The antibody Fv described here covered a surface of the bacterial PhnA protein made of strands and their flanking loops, where acidic and basic side chains lay beside a nonpolar stretch of methionine, valine and leucine. All structures and outcomes were computational predictions, untested by experiment.

Target sequence: MVVKDSNGNQLNDGDSVSVIKDLSPKGAPTIKRGTKVKIRLTDNEEEVEGKVNGSMMVLRVEFLKKL

Starting design: VH: QVQLQESGPGLVKPSETLSLTCTVSGGSVSARYVYWGWIRQPPGKGLEWIGSIYSKGSTSYNPSLKSRVTISVDTSKNQFSLKMNSMTAADTAVYYCAREGDSSEDYSEAFRLYVFDYWGQGTLVTVSS VL: QSALTQPPSVSGAPGQRVAISCTGSSANIGAGSYVHWYQQLPRTAPKLLIYGLNNRPSGVPDRFSGSQSGTSASLVITGLQPEDEADYFCQSYDYRERALVFGTGTKVTVL

The two are predicted to dock like this:
Amino acid sequence: MVVKDSNGNQLNDGDSVSVIKDLSPKGAPTIKRGTKVKIRLTDNEEEVEGKVNGSMMVLRVEFLKKL
Amino acid sequence: QVQLQESGPGLVKPSETLSLTCTVSGGSVSARYVYWGWIRQPPGKGLEWIGSIYSKGSTSYNPSLKSRVTISVDTSKNQFSLKMNSMTAADTAVYYCAREGDSSEDYSEAFRLYVFDYWGQGTLVTVSS
Amino acid sequence: QSALTQPPSVSGAPGQRVAISCTGSSANIGAGSYVHWYQQLPRTAPKLLIYGLNNRPSGVPDRFSGSQSGTSASLVITGLQPEDEADYFCQSYDYRERALVFGTGTKVTVL
Repeated sequence: MVVKDSNGNQLNDGDSVSVIKDLSPKGAPTIKRGTKVKIRLTDNEEEVEGKVNGSMMVLRVEFLKKL
Repeated sequence: QVQLQESGPGLVKPSETLSLTCTVSGGSVSARYVYWGWIRQPPGKGLEWIGSIYSKGSTSYNPSLKSRVTISVDTSKNQFSLKMNSMTAADTAVYYCAREGDSSEDYSEAFRLYVFDYWGQGTLVTVSS
Repeated sequence: QSALTQPPSVSGAPGQRVAISCTGSSANIGAGSYVHWYQQLPRTAPKLLIYGLNNRPSGVPDRFSGSQSGTSASLVITGLQPEDEADYFCQSYDYRERALVFGTGTKVTVL
């Protein structure tokens, strides 16, 4: 399974990404564009996990850019 | 409005495999970024998450059950299913299917919340010889 | 495997305030997916009551509220009504186990 960022670049455990636009999820604070996140992979190729402001979040790869 | 209905046998013999199906209506099992889950509740006790599946086949399972659980999706029937091997009396419980997430069009920027917003009515499964 | 700890029961008279604690660890309640709460009326399926700290789905009265601090969360019911007599479960995501975990459940009795 290969997980890719919004530009098609491969993501791996321990990579750093940035959020490419403001995200306003229900039930959680807004995540601002440019927020940096160290990620780990899940079993879903469309998602990664990472801490955002001290909380573990699942982030959709379409909103992420590998740094 | 999304509705979920469990179906399957109410009685399973020890060591046999439980097979349950959840039929989804008022929405699609293939809804983007929506997970479909199974949760169980032994009589008089609390809730235990069994596992969840995304329509493209990605699964996550309770580590304590993972070795004997398989969750699958059948998009042609708008259903998802649970198989649990090697049933014992300790597996007697009400089994619920549930939707994990929000499939509304306005939720396109949401990330996974790990929340079950719609539940089936539940089905009692008794493990007995 | 690990459950979030809740008191087994709480009670109050109609109109009173009750609070239900939910205690976990840094890997779950402190971790990110925020604490969710479910109400389970007798012989029914659980129903989502509070999600993402203090958001109420349509149809849930504003007398239900949630809060979270550190590794603990709380559900508060103000203006307690007879129909609030039910079991209440908290739920979080444990990032070390990669598992959804429910609380042990609290029975609310209306006196």

Binder residues are marked VH or VL and numbered sequentially along each chain; unmarked residues are the target's. Each step began from the parent, the best design up to then.

## Step 1: VL 53 and 95

VL L53->A (CDR-L2) and VL Y95->S (CDR-L3) improved predicted binding and were kept. Serine gave up the tyrosine's packing against M56 but retained the hydrogen bond to R40, which used the binder's backbone and needed no ring. VL 53 had no stable contact in either form, and the source of the gain was unclear.

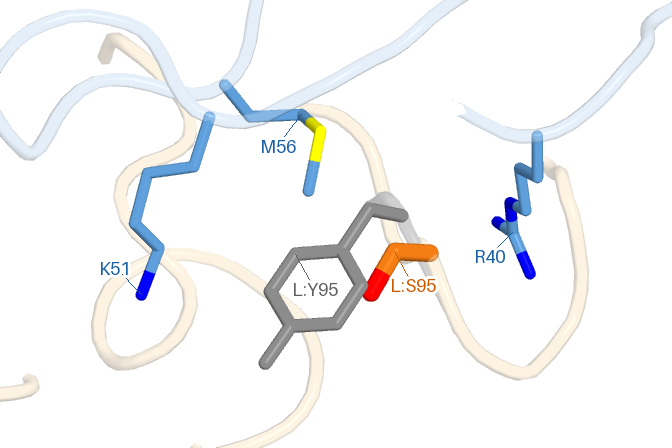
VL Y95->S beside R40, K51 and M56, with the old side chain gray, the new one orange and target residues blue. Dashes in these pictures mark polar contacts in a single prediction; the text counts only contacts that most of the models share.

## Step 2: VH 35 and 107

With VH Y35->W (CDR-H1) and VH Y107->T (CDR-H3), the design scored below the parent. VH Y35 had hydrogen-bonded to N44 and E47, whereas tryptophan only rested against N44, suggesting that a hydroxyl suited this polar spot. VH 107 gained just a faint contact with F63.

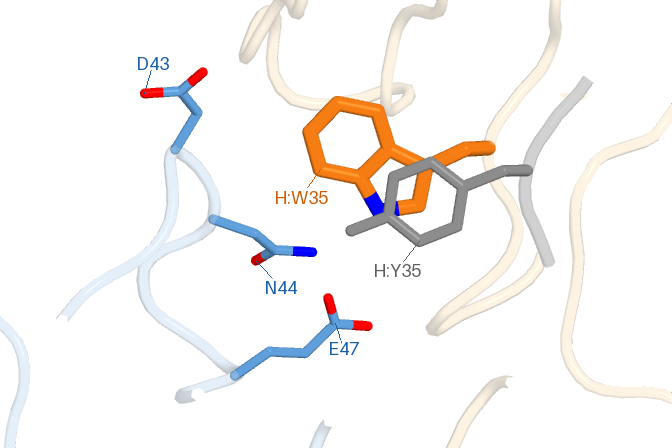
VH Y35->W with D43, N44 and E47.

## Step 3: VH 58 and VL 32

VH S58->Y (CDR-H2) and VL G32->H (CDR-L1) sharply reduced predicted binding. Both small residues had hydrogen-bonded to target backbone, serine at D43 and glycine at M56. The rings offered only packing, tyrosine against D43 and N44 and histidine against G54 and S55, and may have been too bulky for so close an approach.

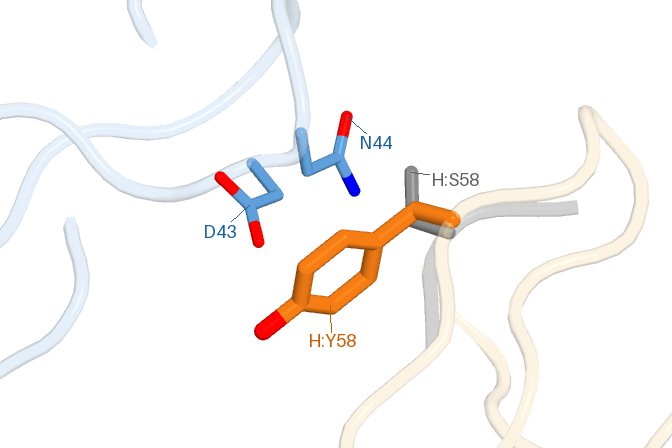
VH S58->Y with D43 and N44.

## Step 4: VL 52 and 93

Predicted binding was reduced by VL G52->L (CDR-L2) with VL Y93->F (CDR-L3). Leucine made fuller contact with G27, but phenylalanine, lacking a hydroxyl, lost the hydrogen bond to E49 and most of the packing there. Depriving that carboxylate of a partner was a plausible cost.

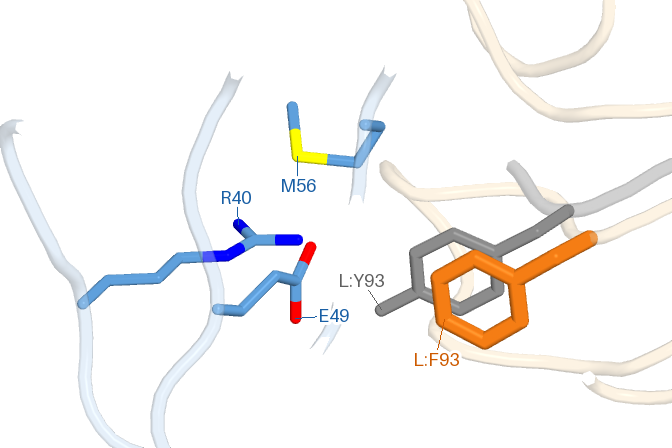
VL Y93->F with R40, E49 and M56.

## Step 5: VH 35 and 114

VH Y35->W, now paired with VH Y114->N (CDR-H3), scored far below the parent. Tryptophan hydrogen-bonded to E47 but not N44. The shorter asparagine lost the bond to E49 and hardly reached V58, which may explain why this pair fared worse than that of step 2.

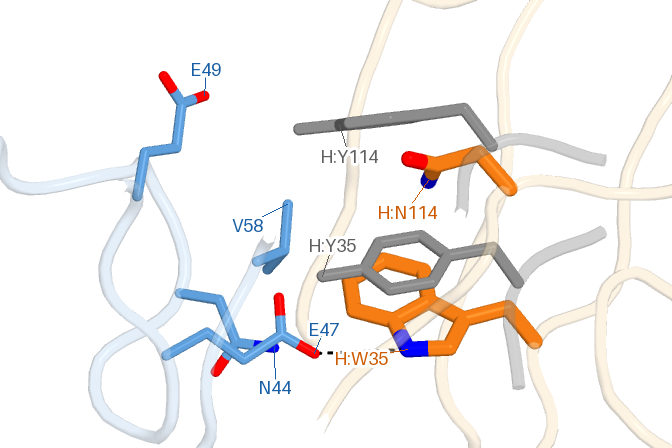
VH Y35->W and VH Y114->N with N44, E47, E49 and V58.

## Step 6: VH 111 and VL 34

VH F111->V (CDR-H3) and VL Y34->F (CDR-L1) scored above the parent and were carried forward. VH F111 had packed against L23, P25, I31, M57 and L59; valine kept only P25. VL F34 traded a hydrogen bond to S55 for nonpolar contact with M57, and VH R112 gained a backbone-to-backbone hydrogen bond with V58. The smaller valine may have let CDR-H3 settle against that strand, though neither change was tried alone.

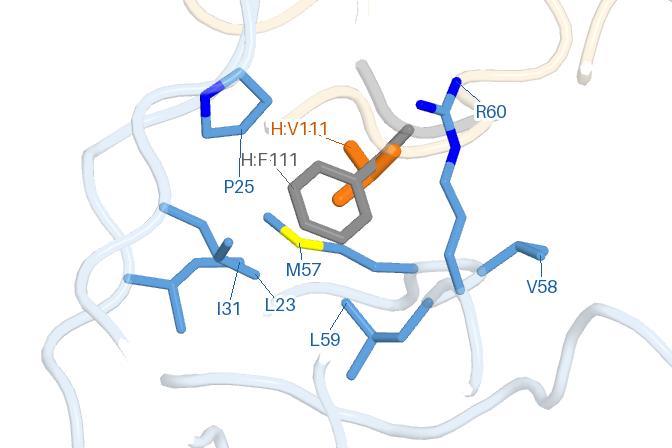
VH F111->V with L23, P25, I31 and M57 through R60.

## Step 7: VH 54 and VL 31

Combining VH Y54->H (CDR-H2) with VL A31->M (CDR-L1) greatly reduced predicted binding. Histidine lost the tyrosine's hydrogen bond and packing at E46 and only grazed N44, probably for lack of reach. Methionine lay more fully against M56 than alanine had, without rescuing the pair.

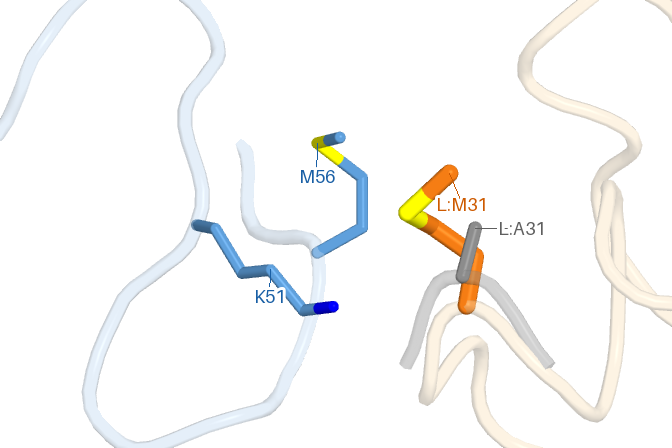
VL A31->M with K51 and M56.

## Step 8: VH 33 and VL 53

Predicted binding was essentially unchanged by VH Y33->F (CDR-H1) and VL A53->S, so the parent stayed. Phenylalanine lost the hydrogen bond to E62 but remained against R60 and added packing with E46 and E47, perhaps an even trade. VL 53 still had no lasting contact.

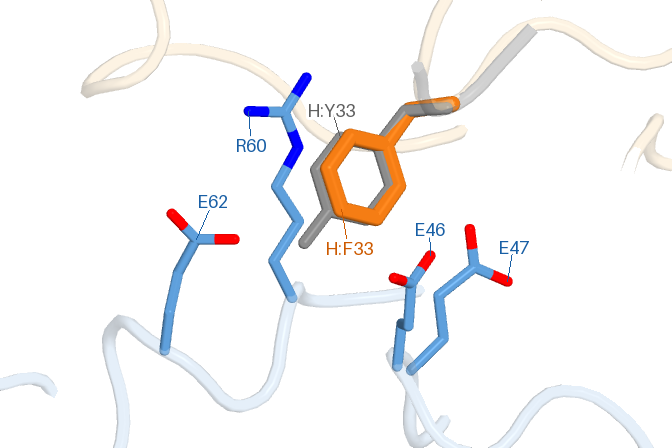
VH Y33->F with E46, E47, R60 and E62.

## Step 9: VH 108 and VL 55

VH S108->R (CDR-H3) and VL N55->T (CDR-L2) improved predicted binding, giving a new parent. Arginine, like serine, only brushed the target, and threonine stayed against G27 without the asparagine's hydrogen bond. The benefit may have been indirect, since salt bridges appeared from VH D102 to R60 and from VH E109 to K21.

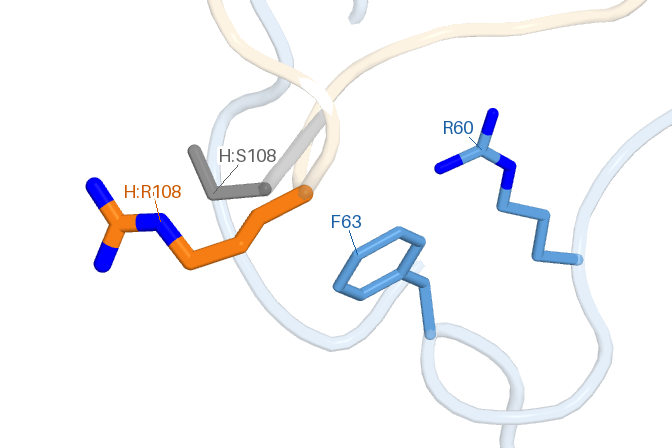
VH S108->R with R60 and F63.

## Step 10: VH 55 and VL 31

The design with VH S55->R (CDR-H2) and VL A31->V scored far below the parent. Arginine gained a salt bridge with E46, while valine, like alanine, touched the target only lightly. These contacts did not explain the drop, although step 7 had also enlarged VL 31 with a similar result.

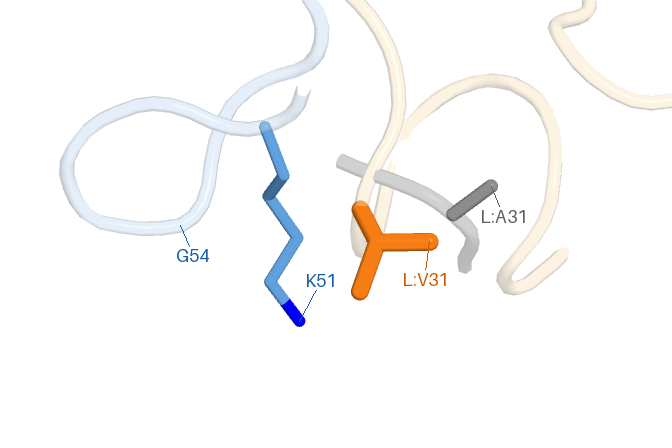
VL A31->V with K51 and G54.

## Step 11: VH 113 and VL 32

VH L113->D (CDR-H3) and VL G32->Y left predicted binding much reduced. The charged aspartate lost the leucine's contact with G27. Tyrosine lay against M56 but, like histidine earlier, forfeited the glycine's backbone hydrogen bond; either loss could have mattered.

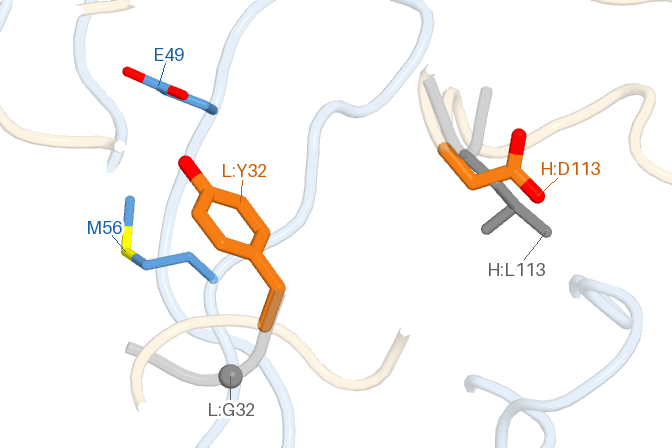
VL G32->Y and VH L113->D with E49 and M56, the old binder overlaid on the new pose.

## Step 12: VH 104 and 108

VH S104->D and the reversion VH R108->S, both in CDR-H3, scored about level with the parent and were not kept. Aspartate made closer contact with K26, while serine had no stable contact and the bridge from VH D102 to R60 disappeared. VH R108 therefore seemed dispensable, at least alongside VH D104.

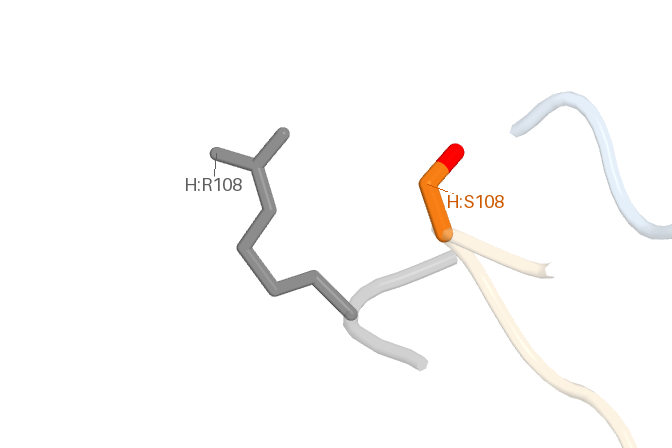
VH R108->S, the old binder overlaid on the new pose, with no target residue near enough to draw.

## Step 13: VH 105 and VL 33

Predicted binding improved with VH E105->W (CDR-H3) and VL S33->W (CDR-L1), and both entered the parent. The old side chains had scarcely reached the target. Now VH W105 lay against K26, and VL W33 against E49, M56 and M57. Broad indole rings suit methionine and the long carbon chain of lysine, and this packing probably outweighed the contacts lost at K21, D43 and N44.

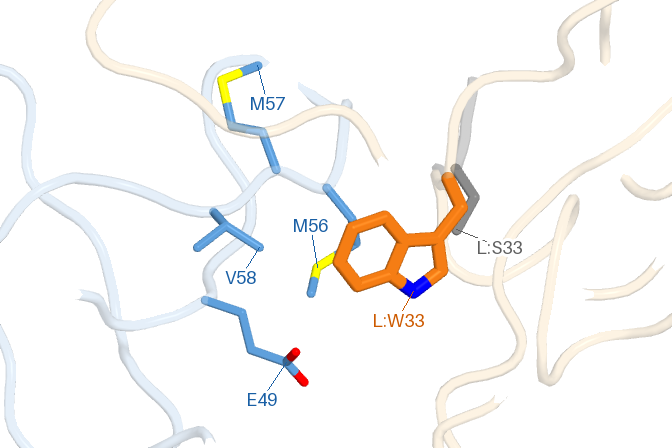
VL S33->W with E49, M56, M57 and V58.

## Step 14: VH 54 and VL 52

VH Y54->K and VL G52->N scored below the parent. Asparagine added hydrogen bonds to the backbone of K26 and G27. Lysine gave up packing against N44 and formed a salt bridge with E46, but VH R32 and VH K56 lost theirs, suggesting competition for one carboxylate.

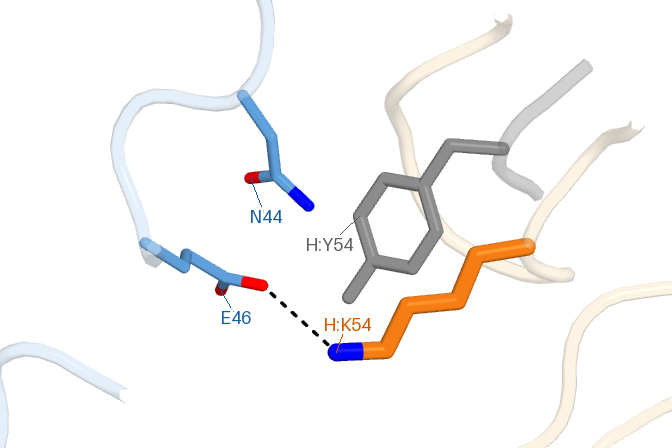
VH Y54->K with N44 and E46.

## Step 15: VH 33 and 114

After VH Y33->W and VH Y114->L, predicted binding was about unchanged and the parent was retained. Tryptophan kept R60 but lost E47 and E62. Leucine still covered V58, unlike asparagine in step 5, so nonpolar bulk seemed to be what VH 114 needed.

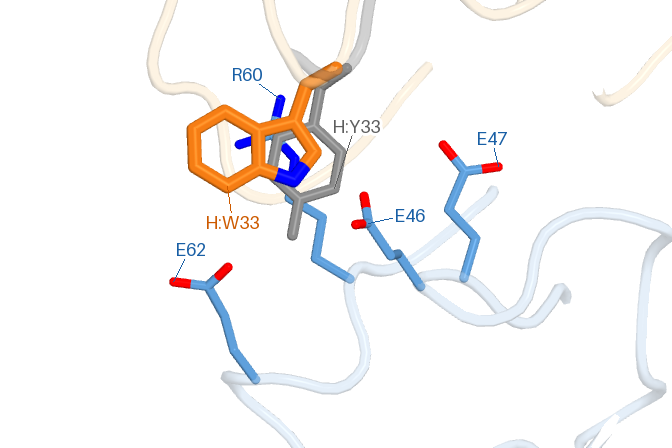
VH Y33->W with E46, E47, R60 and E62.

## Step 16: VH 112 and VL 32

VH R112->E (CDR-H3) with VL G32->V strongly reduced predicted binding. Their backbone hydrogen bonds, to V58 and M56 respectively, survived and valine added packing, so the contacts gave no clear cause. Charge reversal near an acidic surface was one possibility; crowding in CDR-L1, where VL A31 lost its bond to K51, was another.

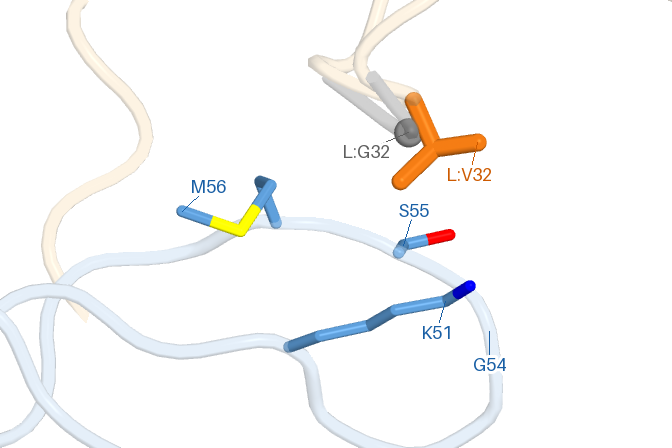
VL G32->V with K51, G54, S55 and M56.

## The resulting design

The best design came from step 13 and scored far above the start. It carried VH E105->W, VH S108->R and VH F111->V, with VL S33->W, VL Y34->F, VL L53->A, VL N55->T and VL Y95->S.

Final design: VH: QVQLQESGPGLVKPSETLSLTCTVSGGSVSARYVYWGWIRQPPGKGLEWIGSIYSKGSTSYNPSLKSRVTISVDTSKNQFSLKMNSMTAADTAVYYCAREGDSSWDYREAVRLYVFDYWGQGTLVTVSS VL: QSALTQPPSVSGAPGQRVAISCTGSSANIGAGWFVHWYQQLPRTAPKLLIYGANTRPSGVPDRFSGSQSGTSASLVITGLQPEDEADYFCQSYDSRERALVFGTGTKVTVL

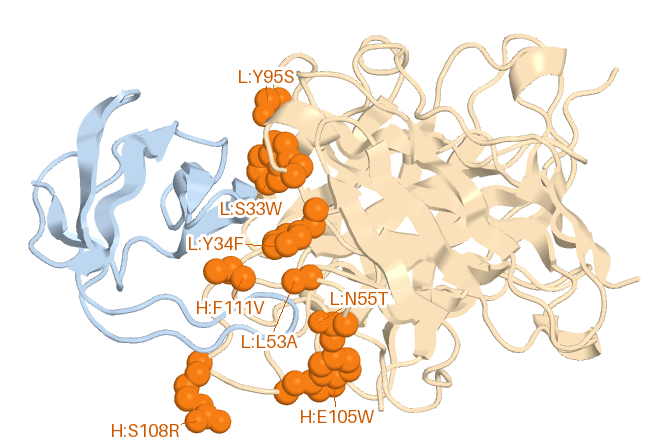
The final complex, target pale blue and binder pale orange, with side chains that differ from the start as orange spheres.

## What the predictions favored

Changes came in pairs, so preferences at single positions remained inferences. The predictions favored a binder that held the strand from M56 to V58 by backbone hydrogen bonds from VL G32 and VH R112, and covered it with nonpolar side chains: VL W33, VL F34, a compact VH V111, and tyrosine or leucine at VH 114. VH W105 and VH L113 extended that packing onto K26 and G27.

Around N44, E46 and E47, they favored tyrosine hydroxyls at VH 35 and VH 54, supported by the positive charges of VH R32 and VH K56. VH 33 tolerated each aromatic ring tried against R60.

The changes to avoid were enlargements of VL A31 or VL G32, each of which accompanied a large fall in predicted binding. Designs also scored lower when they replaced tyrosine at VH 35, VH 54 or VL 93, put short polar residues at VH 113 or VH 114, or added further positive charge beside E46.